# An antibody Fv against a DUF1048 protein

The binder covers a largely helical surface, rich in aspartate and glutamate, on a DUF1048 domain-containing protein from Actinomycetes. All structures and binding effects here are computed, not measured.

Target: MFVTDMIEQKKHFKRYKARKEQLPKPYRKVMDAVERYFWNFASAKGDSVLRLLDDTLDLMEQAAADSTAIRDIVGDDPVEFAEELMRNYPETLWIDKERERLTKTINGIAGDHDDRGPAAR

Starting Fv: VH: QVQLQQSGAEVKKPGESLKISCEASGYSFGLNYVGWVRQMPGKGLEWMGIILPIINLIRYSPPFQGQVTITADRSITTAYLEWSSLKASDTAMYYCAREPFPGRIPTADPWGQGTLVTVSS VL: DIQMTQSPDSLAVSLGERATINCESSQTLLSSSSQRNRLAWYQQKPGQPPKLLISWASTRASGVPDRFSGSGSGTSFTLTISSLQAEDVAVYYCQQGRDYPLTFGQGTRLEIK

Binder residues are marked HC (heavy chain) or LC (light chain), and unmarked residues are the target's. Numbering is sequential along each chain. Each variant is compared with the parent sequence, the best design so far.

## HC I54Q and R104E

What happens when HC Ile54 becomes glutamine and HC Arg104 glutamate? The predicted effect is strongly negative, with no reliable binding pose. In the parent sequence, HC Ile54 rests against Gln62 and HC Arg104 grazes Glu84. Lost nonpolar contact or repulsion from the acidic surface could be responsible.

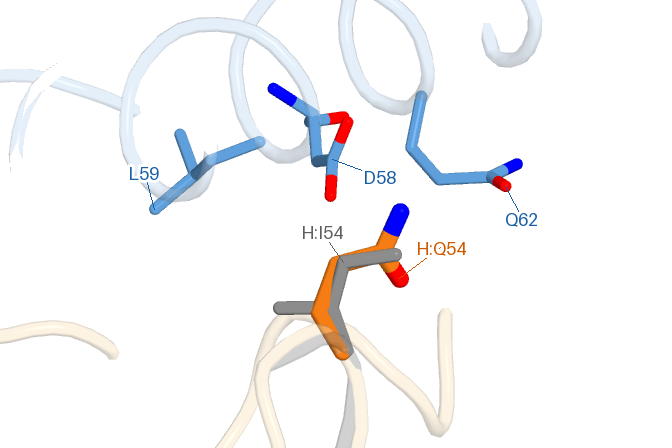
HC I54Q overlaid on the parent pose near Asp58, Leu59 and Gln62, with the old side chain gray, the new orange and target residues blue. In every panel, a dashed line is a polar contact in that particular model; the text counts only contacts that most of the models share.

## HC L57F, F101W, P102M and R104N

How do these changes in CDR-H2 and CDR-H3 fare? Their predicted effect is negative. HC Phe57 still touches Asn88. HC Trp101 keeps the contacts with Leu59, Ile73 and Phe81, adding Leu85 and a hydrogen bond to the Ile73 backbone. However, HC Met102 trades Val74, Gly75 and Phe81 for Glu84 and Leu85, while HC Asn104 only brushes Gly75. That rearrangement, or the lost positive charge, may outweigh the gains.

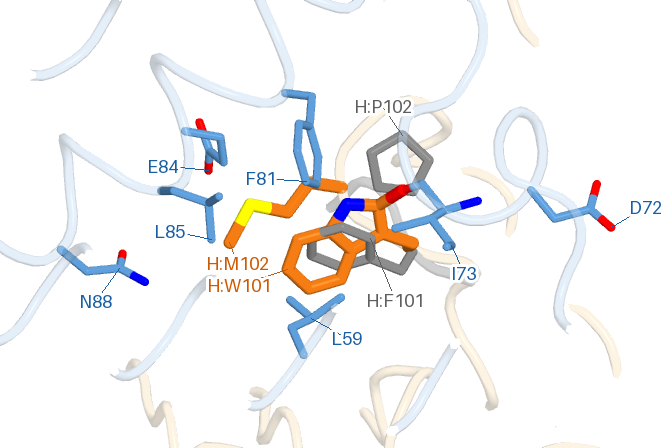
HC F101W and P102M with Leu59, Ile73, Phe81, Glu84 and Leu85.

## HC I54N and I55T

What if both CDR-H2 isoleucines turn polar? The predicted effect is strongly negative, and the binder cannot be placed with confidence. HC Ile54 and HC Ile55 lie against Gln62 and Asp55, respectively. Even polar residues offer carbon atoms to pack against, which the replacements probably cover less well.

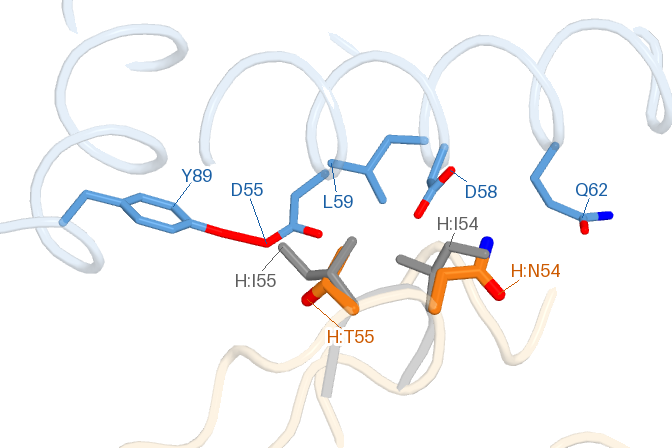
HC I54N and I55T near Asp55, Asp58, Leu59 and Gln62.

## HC I54K, I55Y and P102F with LC S33K

What do two lysines and two aromatic rings do? Together they have a strongly negative predicted effect, leaving no dependable pose. Lysine might suit the acids that LC Ser33 skims, Asp77 and Glu80. But both isoleucines are gone, and a large ring may crowd the spot HC Pro102 occupies against Val74, Gly75 and Phe81.

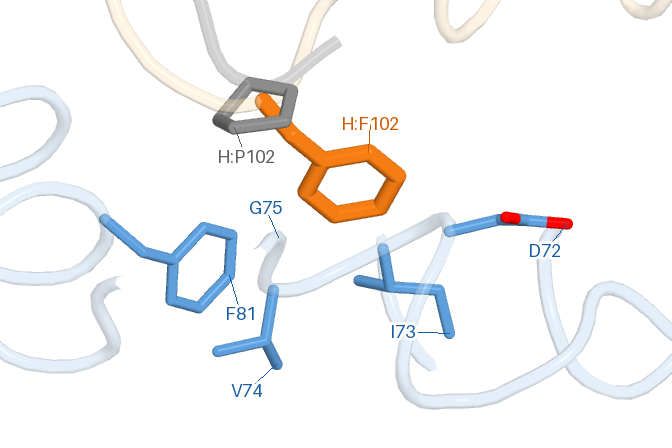
HC P102F overlaid on the parent pose beside Val74, Gly75 and Phe81.

## HC I54N, L57I and F101K with LC S31D

Does the interface accept this mix of shape and charge changes? The predicted effect is strongly negative, and the pose is uncertain. Besides altering the contacts with Gln62 and Asn88, the variant puts lysine where HC Phe101 meets hydrophobic residues. It also makes LC Ser31, which hydrogen-bonds to Glu80, an acid. Any of these could contribute.

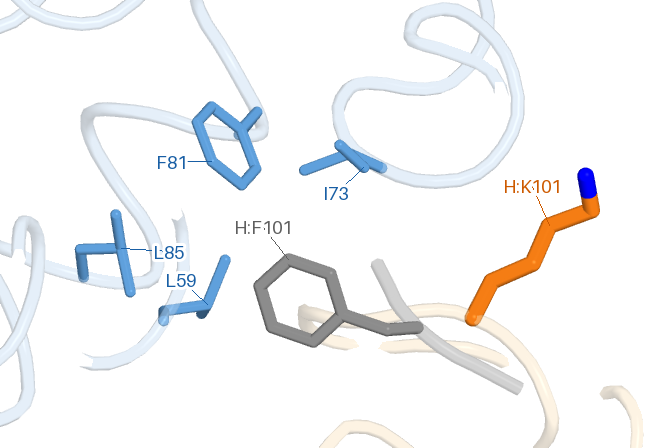
HC F101K overlaid on the parent pose among Leu59, Ile73, Phe81 and Leu85.

## HC I54F with LC R36Y

How does an aromatic substitution in each chain fare? The predicted effect is strongly negative, with no trustworthy pose. Phenylalanine keeps HC position 54 hydrophobic but may be too bulky beside Gln62. Tyrosine, meanwhile, cannot reproduce the salt bridge from LC Arg36 to Asp76.

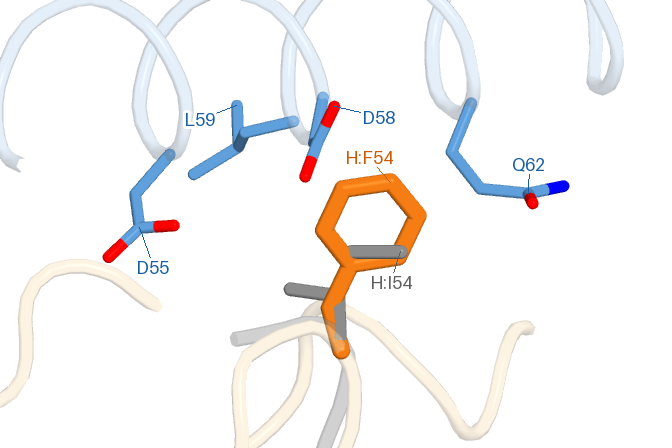
HC I54F overlaid on the parent pose near Asp55, Asp58, Leu59 and Gln62.

## HC F101K and G103L with LC S34A and Y100R

What comes of these changes, which add positive charge to both chains? The predicted effect is negative. LC Arg100 turns a hydrogen bond to Glu84 into a salt bridge, but HC Lys101 leaves the hydrophobic patch for Asp72, and HC Leu103 only grazes Glu80. LC Ala34 loses its hold on Asp77. Hydrogen bonds from HC Tyr33 to Glu84 and HC Arg59 to the Arg87 backbone also disappear. The losses seem to outweigh the new ion pair.

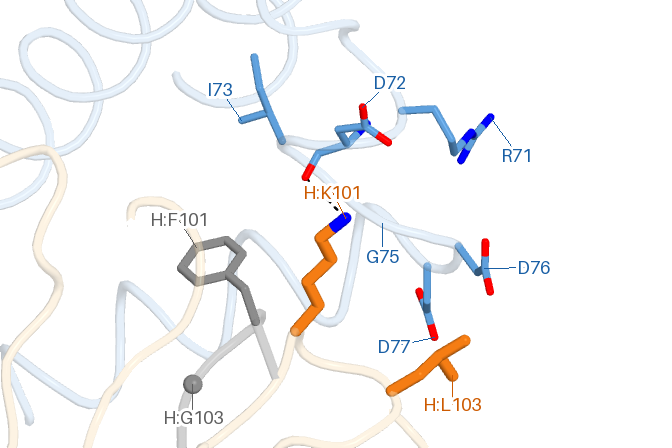
HC F101K and G103L near Asp72, Ile73, Gly75 and Asp76, with the old binder overlaid on the new pose.

## HC L57M with LC S31R

What do methionine in CDR-H2 and arginine in CDR-L1 bring? The predicted effect is positive, and this variant becomes the parent sequence. HC Met57 keeps Asn88 and also reaches Glu84. LC Arg31 replaces serine's hydrogen bond to Glu80 with salt bridges to Glu80 and Glu83. These gains plausibly offset its closeness to the like-charged Arg87 and a lost hydrogen bond from HC Arg74 to Gln62.

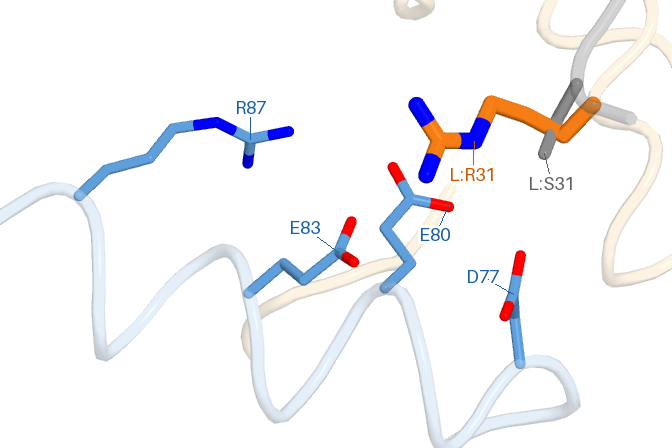
LC S31R with Asp77, Glu80, Glu83 and Arg87.

## HC E99M with LC S33T

What follows from removing an acid and enlarging a serine? The predicted effect is positive, so both mutations carry forward. HC position 99 makes no lasting target contact either way, and LC Thr33 keeps serine's hydrogen bond to Asp77, so direct contacts explain little. Elsewhere, LC Arg38 gains a salt bridge to Asp76 and LC Arg31 no longer crowds Arg87. Shedding negative charge may also help.

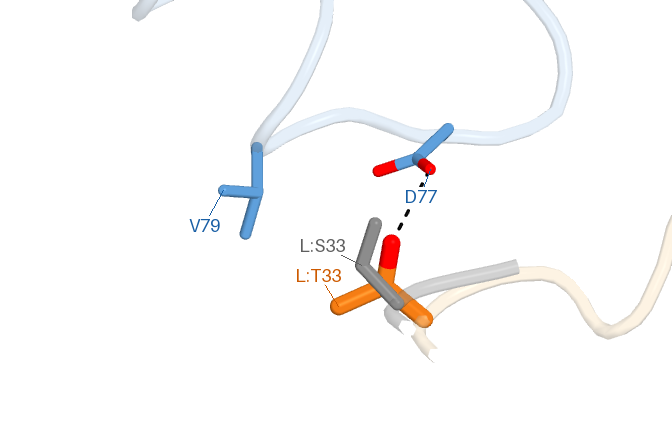
LC S33T beside Asp77 and Val79.

## HC M57H with LC S34E

How do histidine and glutamate fare here? A strongly negative effect is predicted, without a credible pose. In the parent sequence, HC Met57 touches Asn88 and LC Ser34 sits against Asp76. Glutamate there would probably repel Asp76 and Asp77, though histidine may share the blame.

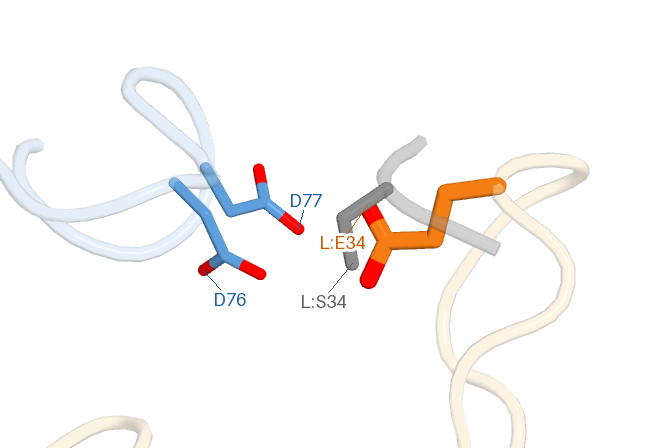
LC S34E overlaid on the parent pose near Asp76 and Asp77.

## HC M57R and P102I

What if the methionine becomes arginine and the proline isoleucine? The predicted effect is negative. HC Arg57 stays against Asn88 and adds a hydrogen bond to its backbone, but HC Ile102 contacts Asp72 instead of Phe81. Losing proline's rigidity and hydrophobic partner is a plausible cost.

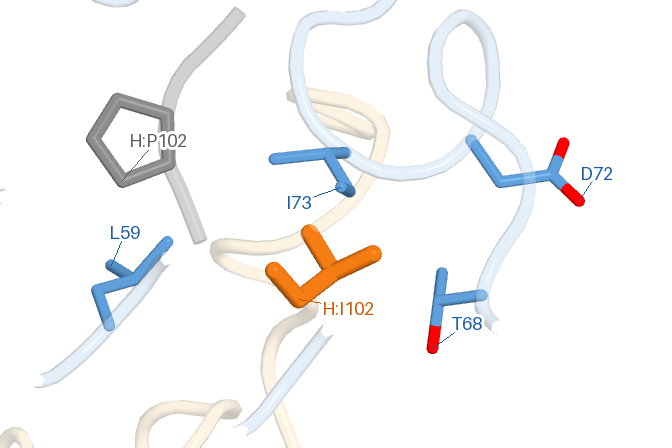
HC P102I near Leu59, Thr68, Asp72 and Ile73, with the old binder overlaid on the new pose.

## HC G103Y with LC R38H

What results from tyrosine in CDR-H3 and histidine in CDR-L1? This pair has a negative predicted effect. Unlike the glycine, HC Tyr103 lies against Glu84 and hydrogen-bonds to it through its backbone. However, LC His38 loses arginine's salt bridges to Asp76, Asp77 and Glu80, probably the larger change. HC Arg59 and LC Ser34 also lose contacts.

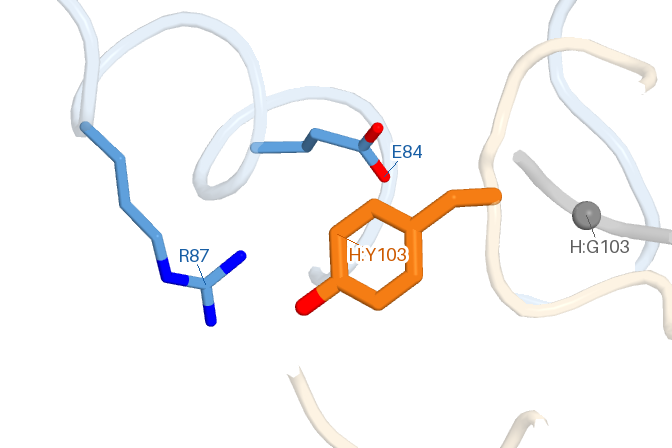
HC G103Y with Glu84 and Arg87, with the old binder overlaid on the new pose.

## HC P100G, F101G, I105R and P106G

What do three glycines and an arginine do to CDR-H3? The predicted effect is positive, giving a new parent sequence. HC Gly101 gives up phenylalanine's contacts with Leu59, Phe81, Glu84 and Leu85, so the ring is dispensable in this setting. HC Arg105 forms salt bridges to Glu80 and Glu84, where isoleucine made no lasting contact. HC Ile54 and HC Pro102 now reach Leu59. The glycines stay off the target but may let the loop settle differently.

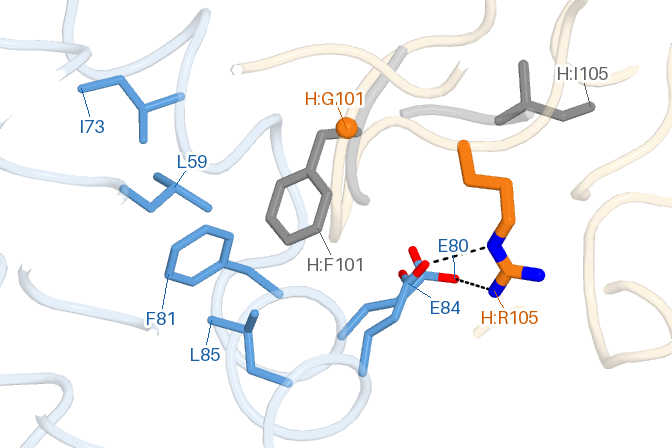
HC F101G and I105R with Leu59, Glu80, Phe81, Glu84 and Leu85.

## HC I54L and I55L with LC R36H and R38Y

What if the isoleucines become leucines and two arginines are replaced? The predicted effect is about neutral, and the parent sequence stays. HC Leu54 keeps Asp58, Leu59 and Gln62, while HC Leu55 adds Leu59 to its Asp55 contact. LC His36 still touches Asp76 and LC Tyr38 hydrogen-bonds to Asp77, but both lose their salt bridges. Gains and losses may cancel, or those bridges may matter less here.

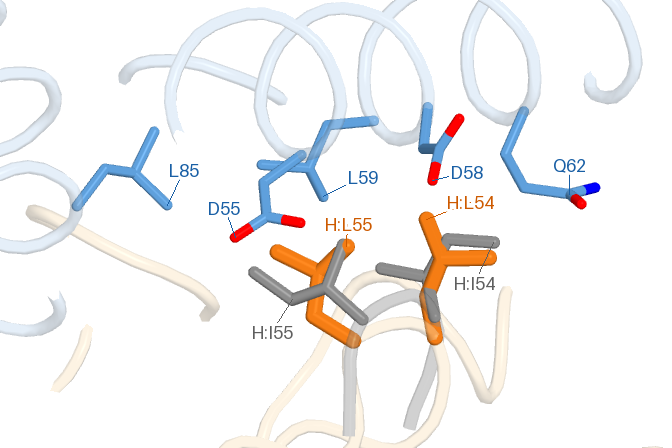
HC I54L and I55L with Asp55, Asp58, Leu59 and Gln62.

## What this target asks of a binder

The best design combines HC L57M, E99M, P100G, F101G, I105R and P106G with LC S31R and S33T. Its modelled interface is confident, and it is predicted to bind far better than the start.

Final Fv: VH: QVQLQQSGAEVKKPGESLKISCEASGYSFGLNYVGWVRQMPGKGLEWMGIILPIINMIRYSPPFQGQVTITADRSITTAYLEWSSLKASDTAMYYCARMGGPGRRGTADPWGQGTLVTVSS VL: DIQMTQSPDSLAVSLGERATINCESSQTLLRSTSQRNRLAWYQQKPGQPPKLLISWASTRASGVPDRFSGSGSGTSFTLTISSLQAEDVAVYYCQQGRDYPLTFGQGTRLEIK

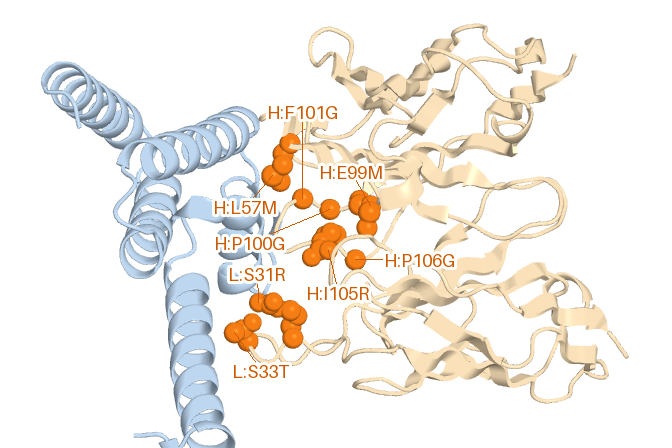
The final complex, with the target pale blue, the binder pale orange and changed side chains as orange spheres.

Because mutations came in groups, individual roles remain inferences. The predictions favor positive charge facing Asp76, Asp77, Glu80 and Glu84, supplied by HC Arg105 and LC Arg31, Arg36 and Arg38, although the last two can be exchanged in one combination without clear cost. HC Tyr33, LC Tyr100 and the HC Gly103 backbone hydrogen-bond to Glu84, while LC Thr33 and LC Ser34 bond to Asp77. HC Arg104 grips the backbone of Asp72 and Ile73.

The predictions also favor aliphatic side chains at HC positions 54 and 55 along the Asp55–Gln62 stretch, methionine at HC position 57 against Asn88, and HC Pro102 against Leu59, Phe81 and Leu85. They argue against new acids facing this surface, polar or aromatic residues at HC positions 54 and 55, and larger replacements for HC Pro102.